Nanobody substitutions against a MarR family regulator

The target is a MarR family transcriptional regulator from Myxococcota, possibly one domain of it: MSTNDKAVAAHVLRHLARAHAKGRATRLDQLASDIGVRREDVRGVVTSLDAEGHVDARRMRLTMTGFALAASMRECHLASVRIPAPPPSQLHVA

The starting nanobody, numbered sequentially along its chain: QVQLQESGGGLVQAGGSLRLSCAASGRTFGLNAMGWFRQAPGKEREFVAAVMWDDGLTYNADSVKGRFTISRDNAKNTVSLQMNSLKPEDTAVYYCAAETRDPRTGRWTLYWGQGTQVTVSS

Folding the sequences together gives this model.
Amino acid sequence: MSTNDKAVAAHVLRHLARAHAKGRATRLDQLASDIGVRREDVRGVVTSLDAEGHVDARRMRLTMTGFALAASMRECHLASVRIPAPPPSQLHVA
Amino acid sequence: QVQLQESGGGLVQAGGSLRLSCAASGRTFGLNAMGWFRQAPGKEREFVAAVMWDDGLTYNADSVKGRFTISRDNAKNTVSLQMNSLKPEDTAVYYCAAETRDPRTGRWTLYWGQGTQVTVSS
Repeated sequence: MSTNDKAVAAHVLRHLARAHAKGRATRLDQLASDIGVRREDVRGVVTSLDAEGHVDARRMRLTMTGFALAASMRECHLASVRIPAPPPSQLHVA
Repeated sequence: QVQLQESGGGLVQAGGSLRLSCAASGRTFGLNAMGWFRQAPGKEREFVAAVMWDDGLTYNADSVKGRFTISRDNAKNTVSLQMNSLKPEDTAVYYCAAETRDPRTGRWTLYWGQGTQVTVSS
């Protein structure tokens, strides 16, 4: 990913993490507007993140590995990566 | 459908080491990644480290970089976390996590272990 794409990807991960924490769907138009870049640029980056298994582009949502990638990016870590609770699917977590 | 069994937690002195392991069993087809998160009392759960199951790419959170090493054994569906140079601020419940993608539907599923306590005394 180019330097510009990495910057856009960091904002995408932060934005999607915030939207996920709020239980809100993210539209491509709104994502582009909020980040301040062209729709085509955001779409390309989201497609790349989906191809890497970090984003589900169909739902505009992070995967678990998307959180792992976001946590490894310094500029995103402190602001965008919040995991308020584990998924309730685990029977052994009491 | 996927069960995760963690082991290796315990009490250790600062500067010491522990090795956590997590084995995935059940329907592990479509396993995409495994990783570790931790949650200290009164704090939010935070990402620790992850490994992609297909290509072995690993990541570590900045707070553990250089001290923790994640590794996998694809044949055994096992992920391990070697924790060196432990500090009291590493004290937390450590949770194994696994993400699968259903190849028929594209569905992502996230599984968690029960958690294992790691306590680092000064």

All structures and binding effects here are model predictions, and experiments might show otherwise.

The starting nanobody has no reliable pose, and so no contacts to name. What happens on changing alanine 50 to glycine and tyrosine 59 to phenylalanine in CDR2, and alanine 98 to valine in CDR3?

Prediction: The variant is expected to bind about as well as its parent. Its placement remains uncertain, and the parent stays.

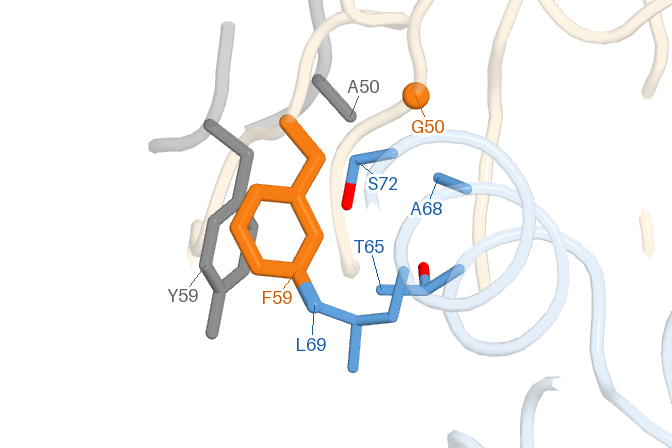
Tyrosine 59 to phenylalanine and alanine 50 to glycine, with old side chains gray, new ones orange, and target Thr65, Ala68, Leu69 and Ser72 blue. Dashes in these pictures mark polar contacts in a single prediction; the description keeps to bonds found in a majority of the models.

What about asparagine 32 to alanine and glycine 35 to serine in CDR1, with tyrosine 59 to asparagine?

Prediction: A weaker binder is expected. Neither design docks convincingly, so contacts cannot say why.

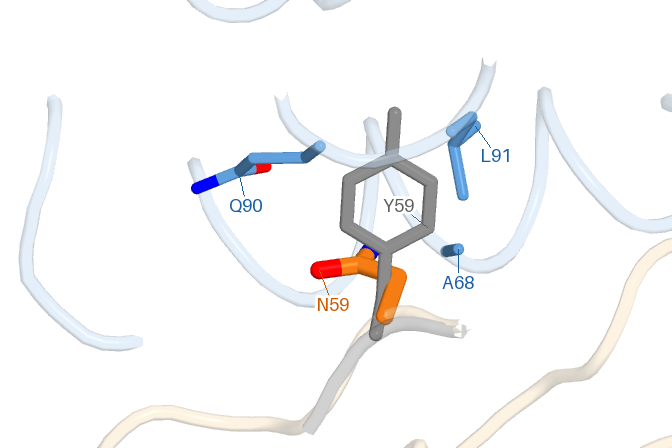
Tyrosine 59 to asparagine, the parent overlaid on the new pose, with target Ala68, Gln90 and Leu91.

Suppose CDR3 alone changes: glutamate 99 to serine, threonine 109 to serine and leucine 110 to glutamate?

Prediction: Together these are predicted to stabilize the complex, and the variant becomes the parent. A credible pose appears, with Ser99 grazing the target's Met64, Glu110 brushing its Leu62 and Thr63, and Ser109 making no lasting contact. Serine may fit beside Met64 more easily than a long, charged glutamate.

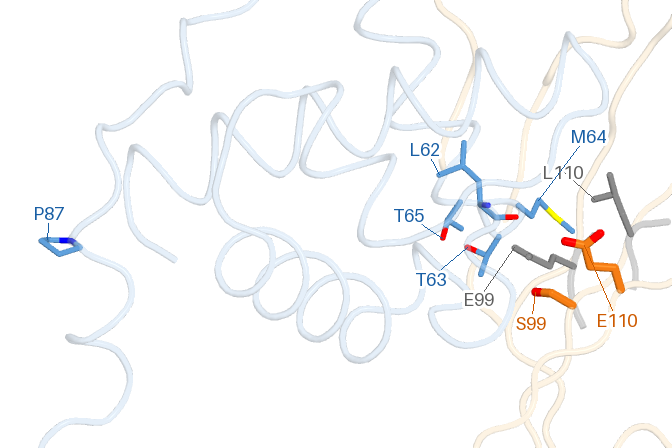
Glutamate 99 to serine and leucine 110 to glutamate, with target Leu62, Thr63 and Met64.

Three binder residues that lightly touch the target's Met64 change together: glycine 35 to threonine, alanine 97 to aspartate and serine 99 to asparagine. How does the complex respond?

Prediction: The trio is predicted to destabilize it severely, leaving no reliable pose. Larger polar groups, one of them charged, may be poor neighbors for a greasy methionine.

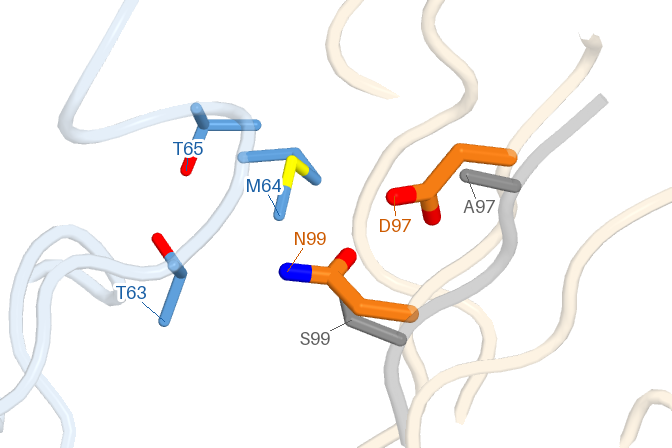
Serine 99 to asparagine and alanine 97 to aspartate, with target Thr63, Met64 and Thr65.

In CDR3, Arg101 forms a salt bridge with the target's Asp50, Ser99 grazes its Met64, and Ser109 has no steady partner. What follows from serine 99 to glycine, arginine 101 to leucine and serine 109 to glycine?

Prediction: Stability is predicted to change little, and the parent stays. The nanobody shifts, and Leu101 merely brushes the target's Ala51 and Glu52. New packing of binder Phe47, Tyr59 and Glu110 on target Ala71, Ser72 and Thr63 may offset the lost bridge and other lost packing.

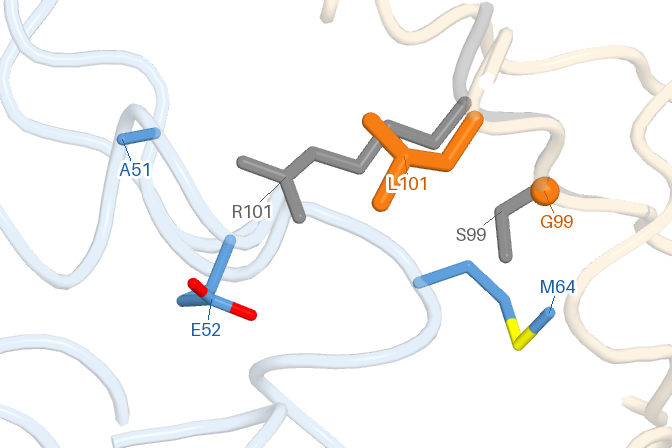
Arginine 101 to leucine and serine 99 to glycine, the parent overlaid on the new pose, with target Ala51, Glu52 and Met64.

Now take alanine 33 to glycine in CDR1, with serine 99 to aspartate and threonine 105 to aspartate in CDR3. The old residues lightly touch the target, Ala33 at Met64 and Thr65, Ser99 at Met64, Thr105 at Arg58. What is the effect?

Prediction: This variant is expected to be a stronger binder and is carried forward. Asp99 packs on the target's Met64 and hydrogen-bonds to the backbone there and at Thr65, while Asp105 makes a backbone hydrogen bond with its Arg58. Binder Asn32 also bonds to target Gly53 and Thr65. These bonds plausibly help, though no substitution is tested alone.

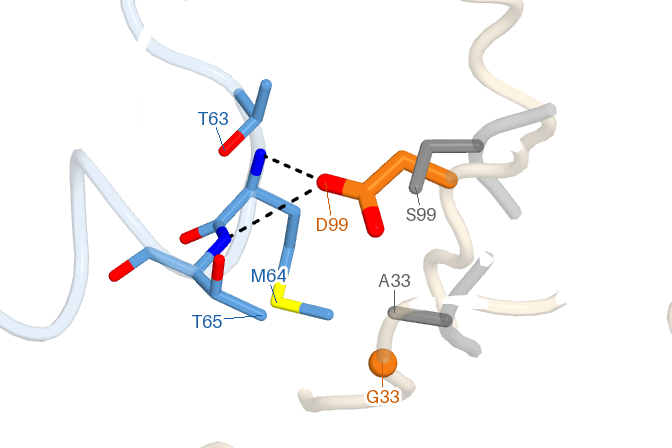
Serine 99 to aspartate and alanine 33 to glycine, with target Thr63, Met64 and Thr65.

Gly33 skims the target's Met64 and Thr65, and Asp105 bonds to its Arg58. What comes of glycine 33 to arginine with aspartate 105 to threonine?

Prediction: A much weaker binder is expected, with no dependable pose. Arginine may be too bulky for the space glycine occupied.

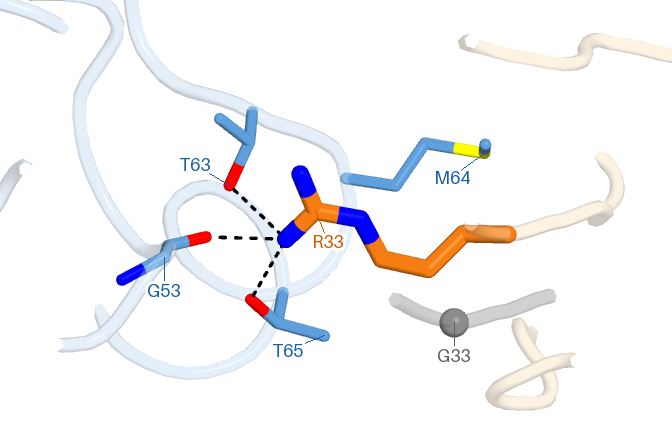
Glycine 33 to arginine, with target Gly53, Met64 and Thr65.

What if aspartate 105 to threonine comes instead with serine 109 to threonine and glutamate 110 to glutamine? Ser109 has no steady contact, and Glu110 just reaches the target's Arg61.

Prediction: The combination is predicted to destabilize the complex greatly, and the pose becomes uncertain. Removing two negative charges near target arginines may be the cost.

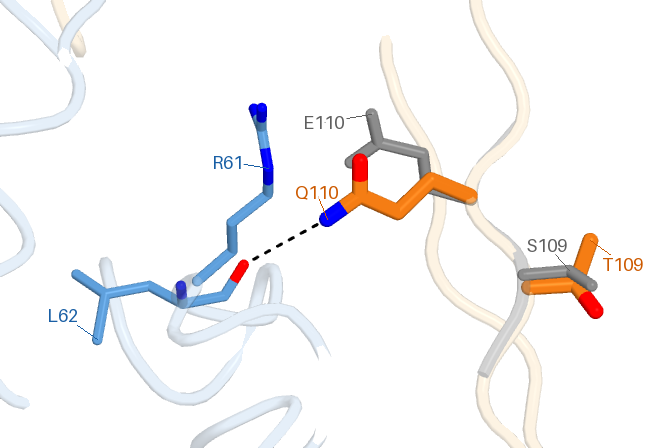
Glutamate 110 to glutamine and serine 109 to threonine, with target Arg61 and Leu62.

Asn32 hydrogen-bonds to the target's Thr65 and Gly53 backbone, while Tyr59 rests on its helical Ala68 and Leu69. How do asparagine 32 to isoleucine and tyrosine 59 to histidine fare?

Prediction: They are predicted to destabilize the complex. Ile32, whose side chain cannot hydrogen-bond, loses touch with the target, and the smaller His59 keeps only Ala68. Either loss could matter.

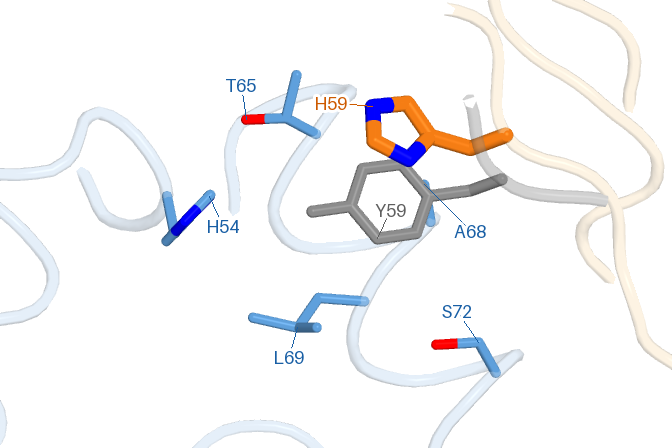
Tyrosine 59 to histidine, with target Ala68, Leu69 and Ser72.

Consider glycine 35 to tyrosine, arginine 101 to threonine and aspartate 105 to glutamine. The old residues meet the target's Met64, Asp50 and Arg58, respectively. What results?

Prediction: The variant is expected to be a far weaker binder, without a trustworthy pose. A ring at binder position 35 could crowd the target's Met64, though the other substitutions may contribute.

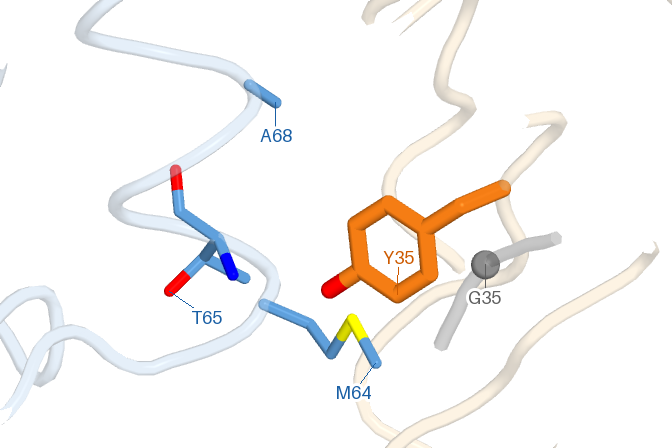
Glycine 35 to tyrosine, with target Met64, Thr65 and Ala68.

And tyrosine 59 to isoleucine, arginine 101 to serine and glutamate 110 to aspartate, where the old residues meet the target's Ala68 and Leu69, its Asp50 and its Arg61?

Prediction: Marked destabilization is predicted, again with no settled pose. All three side chains shorten, perhaps falling short of their partners.

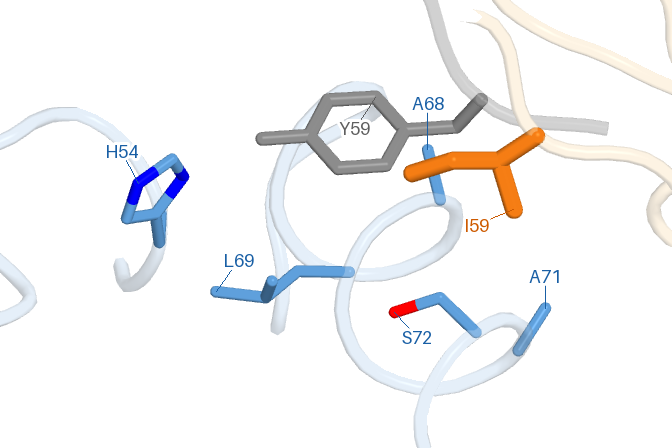
Tyrosine 59 to isoleucine, with target Ala68, Leu69 and Ser72.

Gly33 lies lightly against the target's Met64 and Thr65, while Leu57 in CDR2 has no steady contact. What do glycine 33 to alanine and leucine 57 to arginine do?

Prediction: The pair is predicted to stabilize the complex, giving a new parent. Ala33 keeps the same light touch and Arg57 finds no partner, so the benefit may be indirect. Elsewhere, binder Glu110 gains a salt bridge and Trp108 a backbone hydrogen bond with target Arg59, and binder Tyr59 packs on target Thr65.

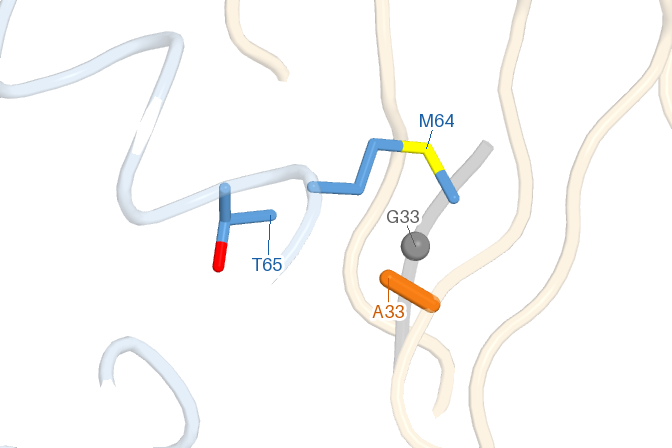
Glycine 33 to alanine, with target Met64 and Thr65.

Leu31 in CDR1 makes no lasting contact, whereas Asp99 packs on the target's Met64 and bonds to its backbone. Where do leucine 31 to isoleucine and aspartate 99 to serine lead?

Prediction: This is expected to be a weaker binder. Ser99 keeps the packing without the bond, and Ile31 stays out of contact. Bonds from binder Asn32 to target Gly53 and binder Trp108 to target Asp50 also vanish, and the combined losses may be responsible.

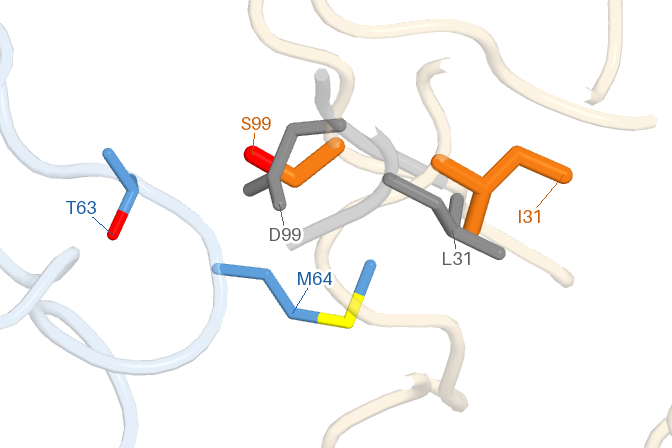
Aspartate 99 to serine and leucine 31 to isoleucine, with target Thr63 and Met64.

What if aspartate 99 to serine is joined instead by aspartate 105 to threonine and glycine 106 to leucine? Asp105 still bonds to the target's Arg58, and Gly106 has no steady contact.

Prediction: A stronger binder is expected, and it becomes the parent. Ser99 packs on the target's Met64, while neither Thr105 nor Leu106 holds a contact. The nanobody shifts, giving up the Arg101 salt bridge but bringing framework Glu44 and Arg45 against the target's His20. Leucine may reshape CDR3, letting two substitutions seen in weaker variants work in a new pose.

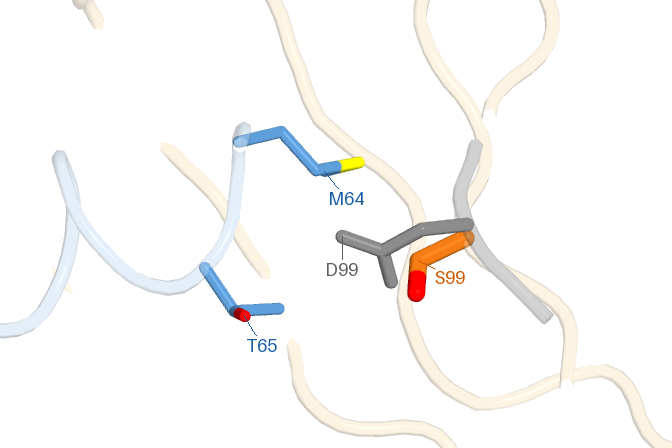
Aspartate 99 to serine, the parent overlaid on the new pose, with target Met64 and Thr65.

Ser99 now packs on the target's Met64, Arg101 bonds to its Ala51 backbone, and Glu110 packs on its Thr63 and Met64, bonding to the latter's backbone. What about serine 99 to leucine, arginine 101 to isoleucine and glutamate 110 to tyrosine?

Prediction: These are predicted to destabilize the complex sharply, leaving no credible pose. Greasier side chains probably sacrifice the backbone bonds and may crowd the site.

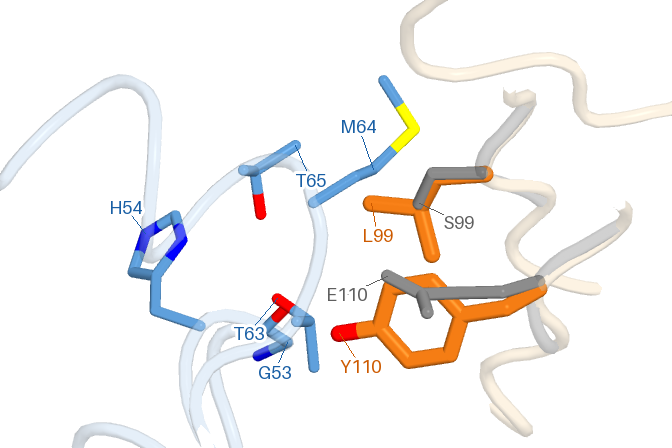
Glutamate 110 to tyrosine and serine 99 to leucine, the variant overlaid on the parent's pose, with target Thr63, Met64 and Thr65.

Asn32 grazes the target's Thr65, Tyr59 covers its Ala68, Leu69 and Ser72, and Ser99 meets its Met64. How do asparagine 32 to glutamate, tyrosine 59 to leucine and serine 99 to arginine compare?

Prediction: The variant is expected to be a weaker binder. Arg99 packs on the target's Gly53, Met64 and Thr65 and adds hydrogen bonds, but Glu32 disengages, Leu59 retains only Ala68, and binder Trp108 changes partners. The gains apparently do not repay the losses.

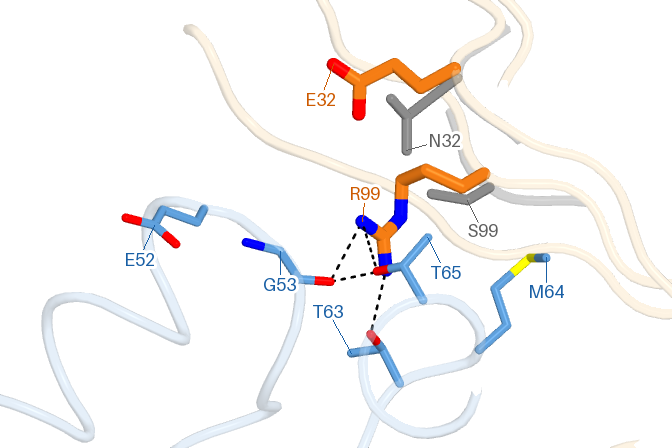
Serine 99 to arginine and asparagine 32 to glutamate, with target Gly53, Met64 and Thr65.

Gly35 skims the target's Met64, Tyr59 lies along its helix, and Glu110 holds its Thr63 and Met64. What follows from glycine 35 to asparagine, tyrosine 59 to histidine and glutamate 110 to aspartate?

Prediction: A far weaker binder is expected. Asn35 packs on the target's Met64, but the pose shifts, His59 keeps only Ala68, and Asp110 just brushes Arg61 and Met64. The shorter side chains probably loosen the grip, even though Arg101 regains its salt bridge.

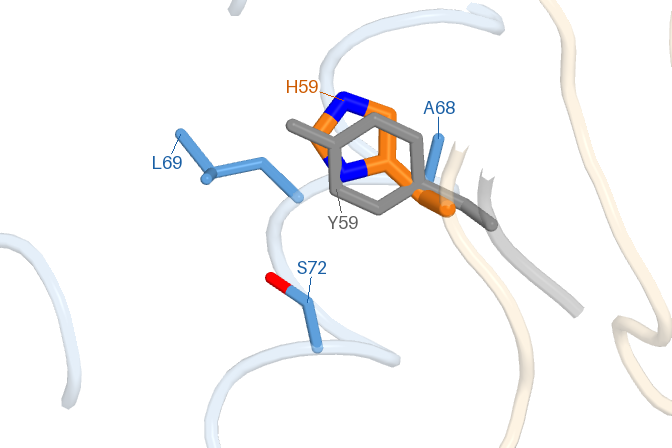
Tyrosine 59 to histidine, with target Ala68, Leu69 and Ser72.

The best design is therefore the parent that gained Leu106, also differing from the start at Arg57, Ser99, Ser109 and Glu110. It docks confidently and is expected to be a much stronger binder than the start: QVQLQESGGGLVQAGGSLRLSCAASGRTFGLNAMGWFRQAPGKEREFVAAVMWDDGRTYNADSVKGRFTISRDNAKNTVSLQMNSLKPEDTAVYYCAASTRDPRTLRWSEYWGQGTQVTVSS

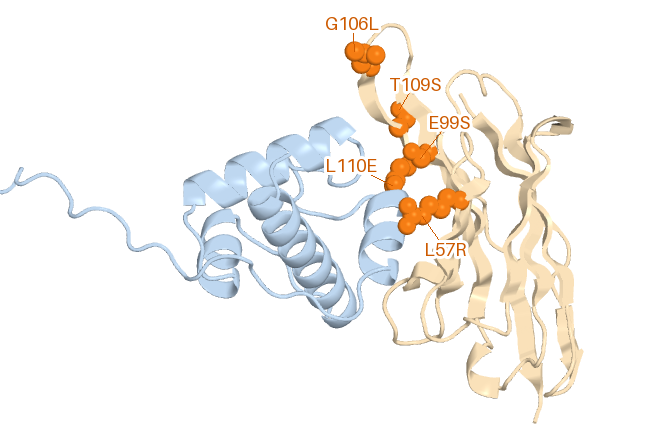
The final complex, target pale blue and binder pale orange, with side chains that differ from the start as orange spheres.

What does this target want? The predictions favor enclosing its Met64 with binder Phe37, Ala97, Ser99 and Glu110, the glutamate long enough to bond to the target backbone. Serine or aspartate suits position 99, depending on the rest of the design. Aromatic Phe47 and Tyr59 cover the target helix from Phe67 to Ser72, and binder Met52 packs on its Thr65. Around the edge, binder Arg101 and Trp108 bond to the target's Ala51 backbone, Glu44 and Arg45 meet its His20, and Asp62 pairs with its Arg74.

Since substitutions always came in groups, the cautions are inferences. The predictions favor avoiding bulk at binder positions 33 and 35, charge at 97, smaller replacements for Tyr59, and loss of the glutamate at 110.